Nanobody design against a bacterial-type response regulator

The starting design was a nanobody (VHH) that sat against a response regulator, or possibly a single domain of one, using both its CDR loops and its framework.

Target sequence: MERKLTTFLAQDAQKQMNTLRHLVFHNILTLDSAQNTLTWWPEQKTIPLNEAQKRFFSCLLLRITSKRQIIATVWNESYPGISDNNYHQLLFQSRALLKRYGLPDGLLVTLPYHGVRLNEEKLMAITR

Starting nanobody: EVQLVESGGGLVQAGGSLRLSCVASGIIDKFALMAWYRQPPGNERDWVATILGRRPSYADSVKGRFTVSRDNAKNTLYLQMNSLEPEDTATYYCWDQENQIWGQGTLVTVSS

Predicted structure:
């Protein structure tokens, strides 16, 4: 039952992502889902994303924060066959990607026993 | 609790113009993304234009013909559509990312 709801919500989230061209956090971050890019506006840096990273950042910009829901959305085609290790690897790689492009540390906040979210307060503070 | 209501659709001849409005019933964050989409009859909803603050972006098919703008004092998003073509026939929807809501749509029909 819980697995069926997760799959339904993940398919709905993916459909929404495919319809929406842009997702943003204010004037600070822009994800372009057709070009697979994340733009960091304070320094006008455009970060190319692979498909998993694009889906991951889309989740965060849509405030999907549950690890299970993120896994099901990012790897919908293979869910429920995706391990927690795949999720942790994606999170690590996403943090490394942001650091490589010079974005501030701490933008991806681990929520113990739940998942991950954008650090919206830090993002707002940086632009002030 | 925020609702979006589109208006301004109608029947227009090819080459004509229309201005669509999307009025929000509550306060919209001026830094949040708002956008226009359209759904041609029997097809999926397609992206038309995005505005972030005052920065617009356009689909290639409407670039140079359509202009998106917002009036924050009136909580209204606009789409000025010029040089309309039959393939612009669709139901037009506005979308607000912050509240993740769609309007009900307004129908635009462009006759040849």
């Amino acid at each position: 039952m819980e697995r069926k709801l997760t799959t339904f919500l993940a398919q709905d989230a993916q459909k929404q992502m495919n319809t929406l061209r842009h997702l943003v956090f204010h004037n600070i971050l822009t994800l372009d889902s057709a070009q697979n890019t994340l733009t960091w506006w304070p320094e006008q840096k455009t970060i190319p994303l692979n498909e998993a990273q694009k889906r991951f950042f889309s989740c965060l910009l849509l405030r999907i924060t549950s690890k299970r829901q993120i896994i099901a959305t990012v790897w919908n085609e293979s869910y429920p066959g995706i391990s927690d290790n795949n999720y942790h690897q994606l999170l690590f790689q996403s943090r490394a990607l942001l650091k490589r492009y010079g974005l501030p540390d701490g933008l991806l906040v681990t929520l113990p026993y739940h998942g991950v979210r954008l650090n919206e307060e830090k993002l707002m503070a940086i632009t002030r | 609790e925020v609702q979006l209501v589109e208006s301004g659709g109608g029947l227009v001849q090819a080459g004509g113009s229309l201005r669509l409005s999307c009025v929000a019933s509550g306060i919209i964050d001026k830094f949040a993304l708002m956008a226009w989409y359209r759904q041609p009859p029997g097809n999926e909803r397609d992206w038309v234009a995005t505005i972030l603050g005052r920065r617009p972006s356009y689909a290639d098919s409407v670039k140079g013909r359509f202009t998106v703008s917002r009036d924050n004092a009136k909580n209204t998003l606009y789409l000025q559509m010029n040089s309309l073509e039959p393939e612009d026939t669709a139901t037009y929807y506005c979308w607000d990312q912050e509240n993740q809501i769609w309007g009900q749509g307004t129908l635009v029909t462009v006759s040849s």

Residues are numbered sequentially along each chain, not by an antibody scheme. Binder framework residues Y37, R45, W47 and W102, with W95 of CDR3, covered the target stretch from T19 to H22. CDR1 and CDR2 met target H22, V24, H26 and W41, while Q97 and Q100 of CDR3 hydrogen-bonded to the target backbone. All structures and binding changes described here were computed, not measured.

Mutant 1. D29G+F31I+T50I+L52I was predicted to impair binding severely. In the start, binder D29 and F31 of CDR1 had engaged target H26, while in CDR2, T50 had hydrogen-bonded to target H22 and L52 had touched V24. Both hydrogen-bonding side chains were removed, but the mutant could not be placed reliably and no single replacement could be blamed.

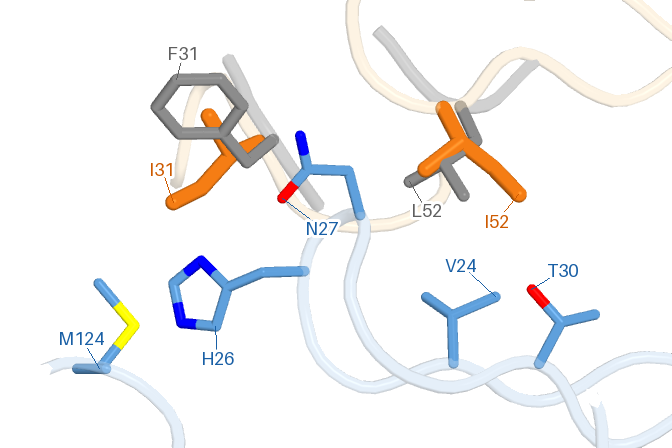
L52I and F31I near target V24, H26, N27 and T30, with old side chains gray, new ones orange and target residues blue. Only one of the repeated predictions is pictured each time, with dashes for its possible hydrogen bonds; the description keeps to bonds found in a majority of the models.

Mutant 2. E98Q, in CDR3, gave a poorer predicted binder, with an uncertain pose. Binder E98 had only grazed target R63. Glutamine keeps the shape but drops the negative charge, so attraction to that arginine may have mattered even without close contact.

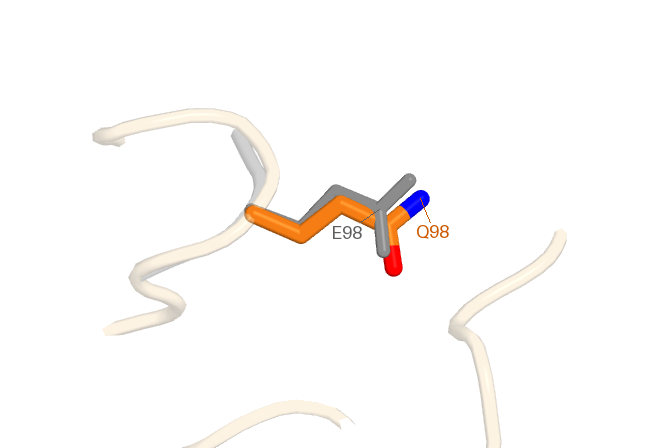
E98Q, with no target residue near enough to be drawn.

Mutant 3. With L33Y+Q97N, the modelled interface deteriorated sharply and no dependable pose emerged. Binder L33 of CDR1 had rested on target H22 and V24, and Q97 had hydrogen-bonded to the backbone of target V24 and L61. The shorter asparagine might not span that gap, though the bulkier, more polar tyrosine could also have been responsible.

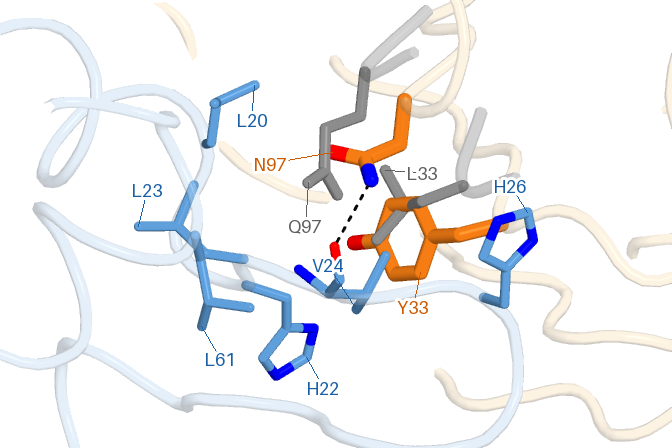
Q97N and L33Y among target H22, L23, V24 and L61.

Mutant 4. L33T+L52K was predicted to be very harmful. Both binder leucines had lain against target V24. A small polar residue and a charged one would plausibly cover that nonpolar side chain poorly, although there was no trustworthy pose to confirm this.

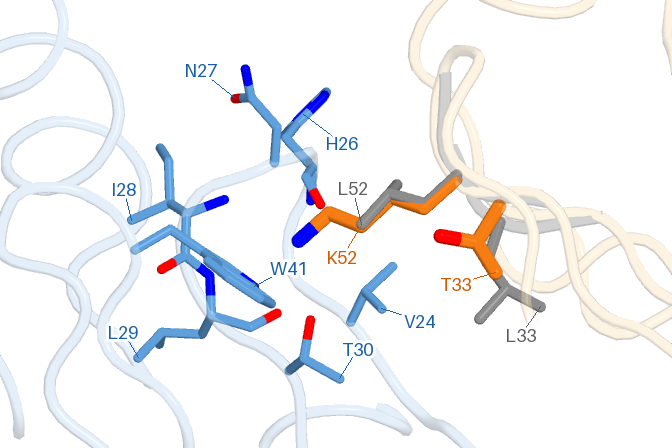
L52K and L33T near target V24, N27 and T30, with the mutant laid onto the earlier pose.

Mutant 5. Q97Y alone made a much poorer predicted binder. The binder's glutamine had fitted against target L23 and V24 while bonding to the backbone of V24 and L61. The mutant's position was unresolved, but a rigid ring probably could not reproduce the amide's hydrogen bonds in that space.

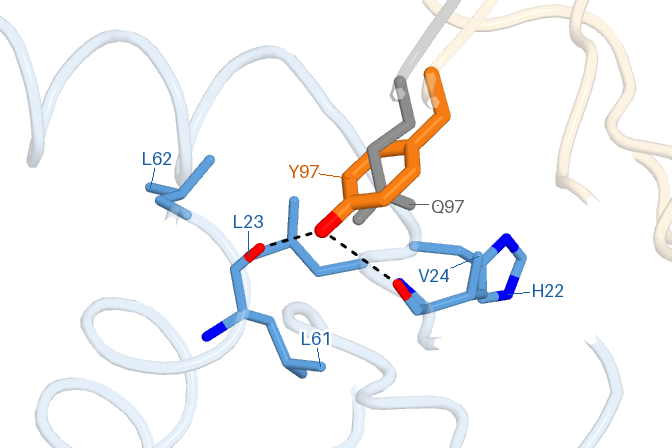
Q97Y beside target L23, V24, L61 and L62.

Mutant 6. R55F, in CDR2, was predicted to impair binding greatly, leaving no credible pose. Binder R55 had leaned on target W41. Phenylalanine might seem a natural partner for tryptophan, but its stiff ring may have fitted less easily than the flexible arginine.

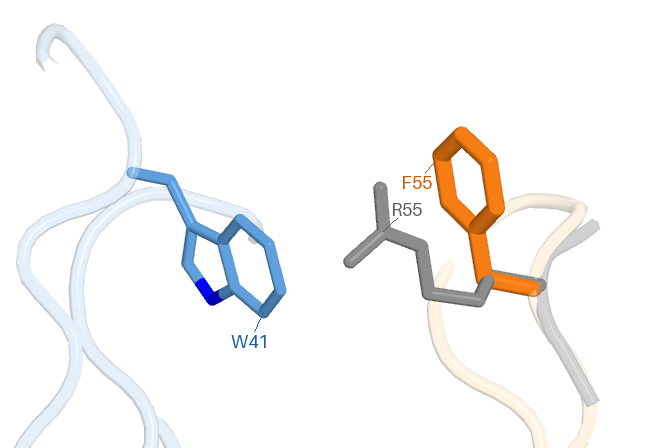
R55F next to target W41.

Mutant 7. The modelled interface deteriorated badly with T50S+R55V+W95H+Q97Y, and the binder's placement became uncertain. The original residues had contacted target H22, W41, L20 and the L23–V24 stretch, respectively. Q97Y had been very damaging alone and could have accounted for the result, so little was learned about the others.

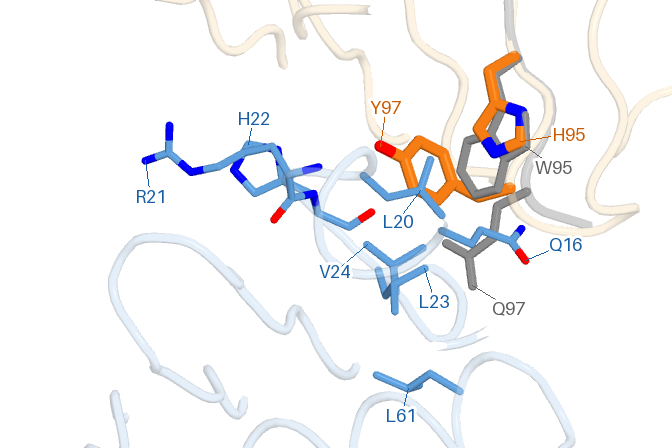
Q97Y and W95H near target L20, L23, V24 and L61, with the mutant laid onto the earlier pose.

Mutant 8. R55L+S57T was predicted to be strongly harmful. In CDR2, R55 had met target W41 and S57 had just brushed target H22. Both new side chains are branched and might have crowded this edge, but without a reliable pose the cause stayed open.

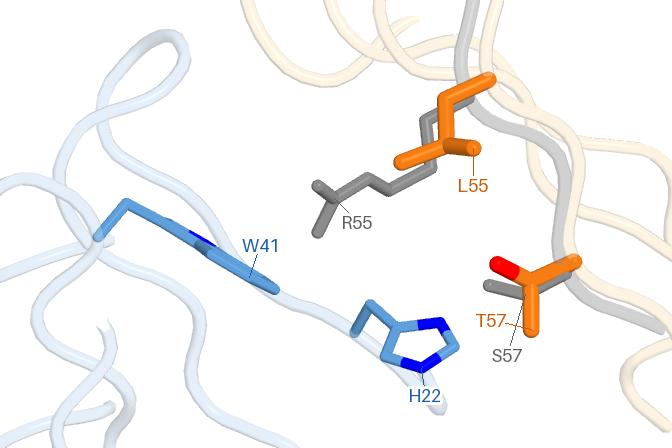
S57T and R55L near target H22 and W41.

Mutant 9. L52M was predicted to improve binding greatly and became the current lead. Methionine touched target V24, as leucine had. Elsewhere, binder Y37 gained a hydrogen bond to the backbone of target R21, and D29 lost its bond to target H26. The unbranched side chain may have let the binder settle differently, though its own contact did not explain the gain.

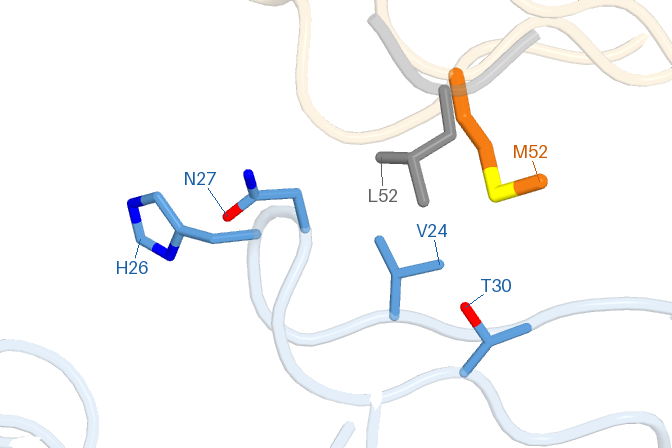
L52M near target V24, H26, N27 and T30.

Mutant 10. E98Q+Q100Y gave a poorer predicted binder than the current lead, in which E98 formed a salt bridge with target R63. Q98 lost that contact, and Y100 stayed against target L62 without the glutamine's hydrogen bond to its backbone. A new bond from binder W102 to target Q16 apparently did not compensate.

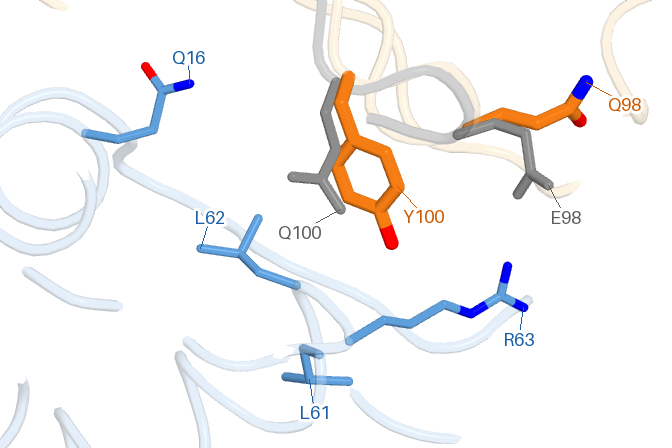
Q100Y and E98Q near target Q16, L62 and R63.

Mutant 11. R55A+S57R was predicted to be helpful, and both replacements were carried forward. Binder R55 no longer held a stable contact in the current lead, and alanine made none either. R57 lay against target H22, which serine had scarcely reached. That longer reach was a plausible source of the gain, though neither replacement was tested alone.

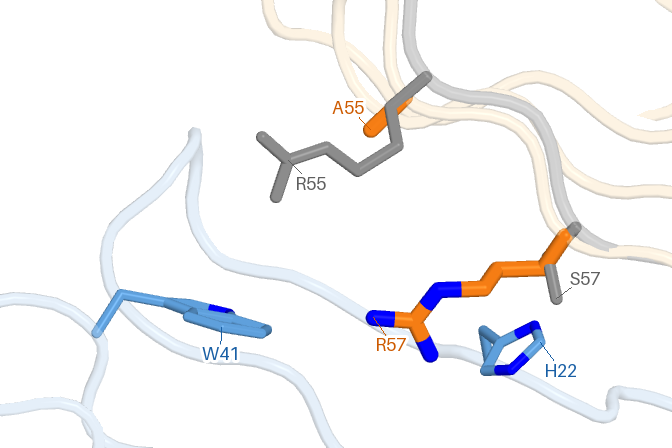
S57R and R55A near target H22 and W41.

Mutant 12. With L33F, the modelled interface deteriorated. The ring kept leucine's contacts with target H22 and V24 but lost L23, and binder T50 and R57 no longer pressed against H22. Binder M52 reached target N27 and E98 regained its salt bridge, but the larger ring seemed to have disturbed its neighbours around H22.

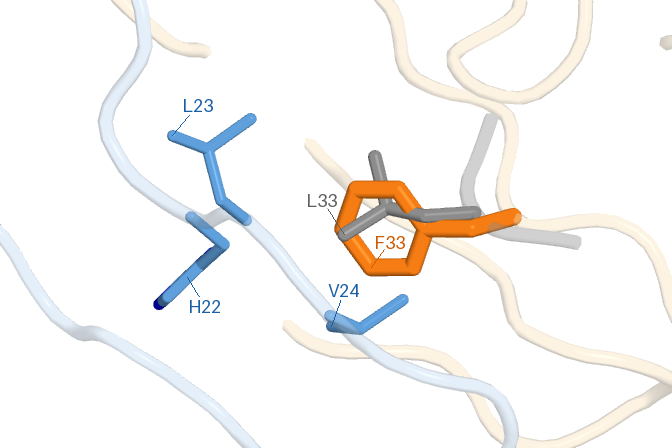
L33F against target H22, L23 and V24.

Mutant 13. M52I+E98Q was predicted to impair binding. Isoleucine added target H22 to the V24 contact, and Q98 made a backbone hydrogen bond with target R63, but binder R45 and W102 came away from target T19. Since E98Q had been unfavorable alone, the result did not count clearly against isoleucine.

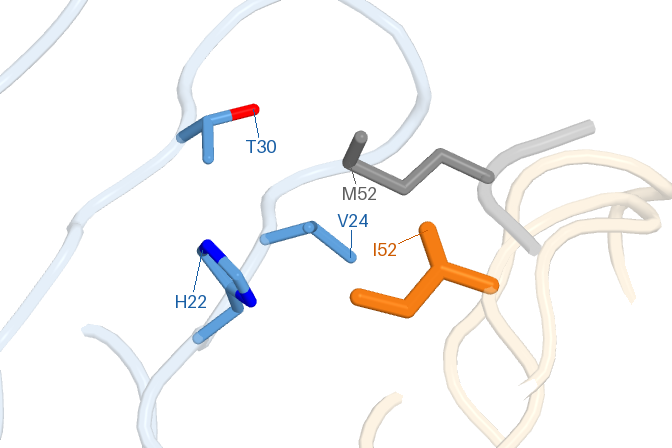
M52I near target H22, V24 and T30.

Mutant 14. D29N+W95L produced a far poorer predicted binder that could not be docked with confidence. Binder D29 had only skimmed target H26, whereas W95 had covered target L20. Shrinking the tryptophan was the likelier cause, although the two were not separated.

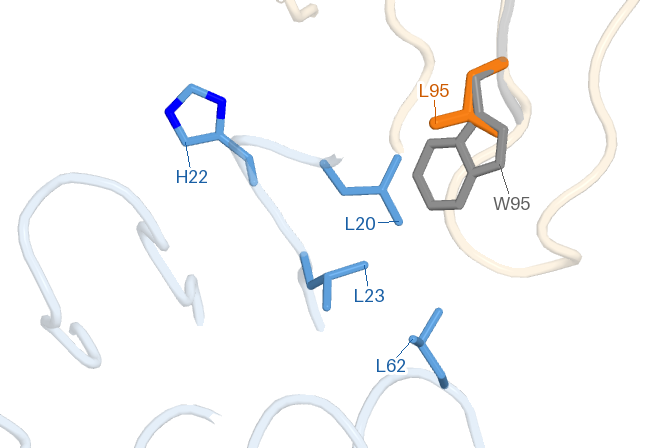
W95L near target L20, L23 and L62, with the mutant laid onto the earlier pose.

Mutant 15. A32P+L33F+T50S+M52I was predicted to improve binding and became the current lead. Binder I52 left target V24 for H22, T30 and W41, while F33 covered H22 and V24. S50 kept threonine's hydrogen bond and close fit to H22, and E98 formed the salt bridge with target R63. P32, like alanine, made no lasting contact. The smaller serine and shifted isoleucine may have accommodated the ring that was unfavorable alone, but the gain belonged to the combination.

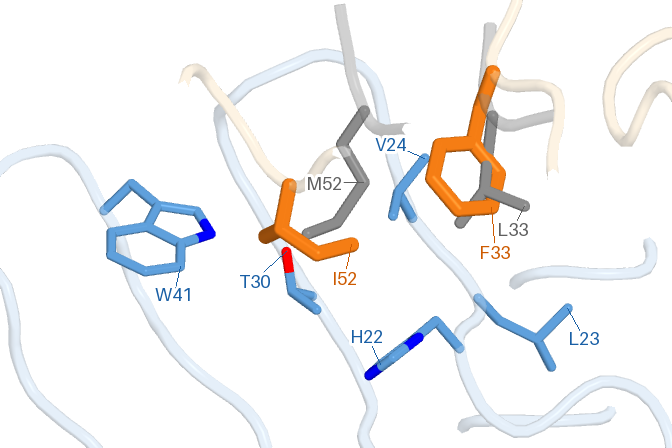
L33F and M52I among target H22, V24, T30 and W41.

Mutant 16. Q97L+E98Y was predicted to be highly harmful, and its pose was unreliable. Leucine cannot make binder Q97's side-chain hydrogen bonds to the backbone of target V24 and L61, and tyrosine cannot form E98's salt bridge with target R63. Both losses probably contributed.

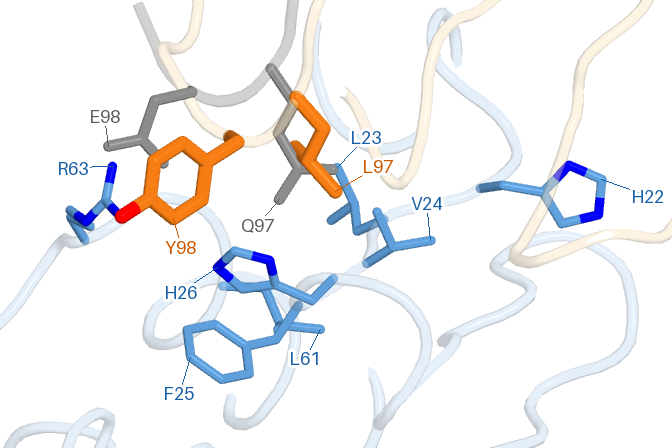
Q97L and E98Y near target L23, V24, L61 and R63.

Mutant 17. F33L+I52M+R57M+Q100R was a poorer predicted binder than the current lead. Binder L33, M57 and R100 kept their predecessors' contacts, including the hydrogen bond to the backbone of target L62. M52 returned to target V24, giving up H22, T30 and W41. That was the clearest loss, though it was not isolated.

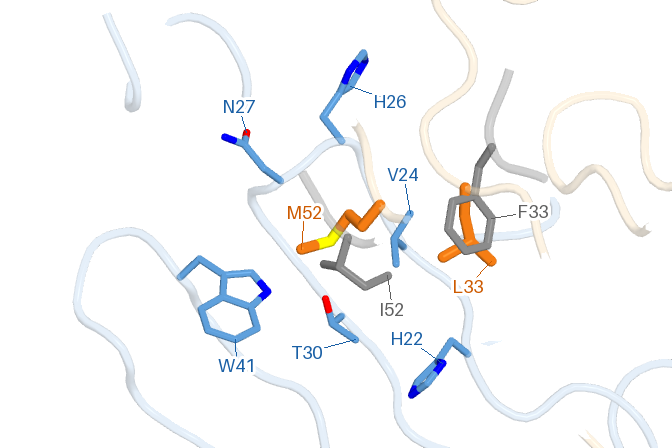
I52M and F33L near target H22, V24, T30 and W41, with the old binder laid onto the new pose.

The best design was mutant 15, which differed from the start by A32P+L33F+T50S+L52I+R55A+S57R. It was a far better predicted binder than the start, with a confidently modelled interface.

Final nanobody: EVQLVESGGGLVQAGGSLRLSCVASGIIDKFPFMAWYRQPPGNERDWVASIIGRAPRYADSVKGRFTVSRDNAKNTLYLQMNSLEPEDTATYYCWDQENQIWGQGTLVTVSS

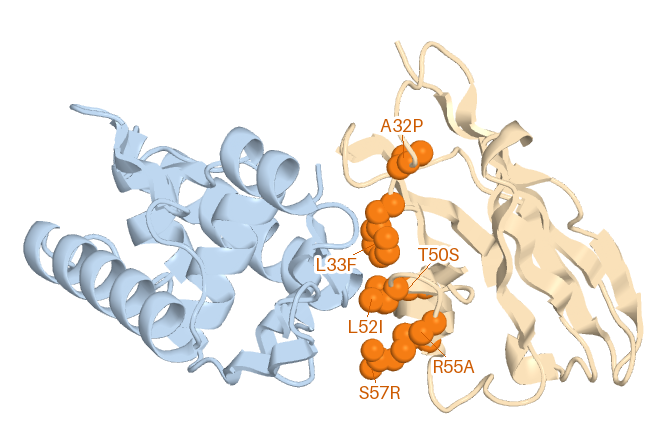
The final complex, with the target pale blue, the binder pale orange and side chains that differ from the start as orange spheres.

The predictions favored keeping the binder's polar CDR3 anchors: Q97 bonding to the backbone of target V24 and L61, an acidic E98 facing R63, and a hydrogen-bonding residue at 100 for the L62 backbone. They also favored broad aromatic cover of target L20, supplied by binder Y37, W95 and W102. The framework residues at the interface were never varied, including E44, which paired with target K15 in the final model.

Around target H22 and V24, the predictions favored hydrophobic residues at binder 33 and 52, a small hydroxyl at 50, and a long side chain at 57 alongside alanine at 55. These positions appeared interdependent: methionine at 52 helped beside L33, whereas F33 and I52 were favored only together with P32 and S50. The changes to avoid, on these predictions, were replacing Q97, neutralizing E98 and putting phenylalanine at 55. Shrinking W95 and placing polar residues at 33 and 52 also looked unfavorable, though they were tested only in combinations.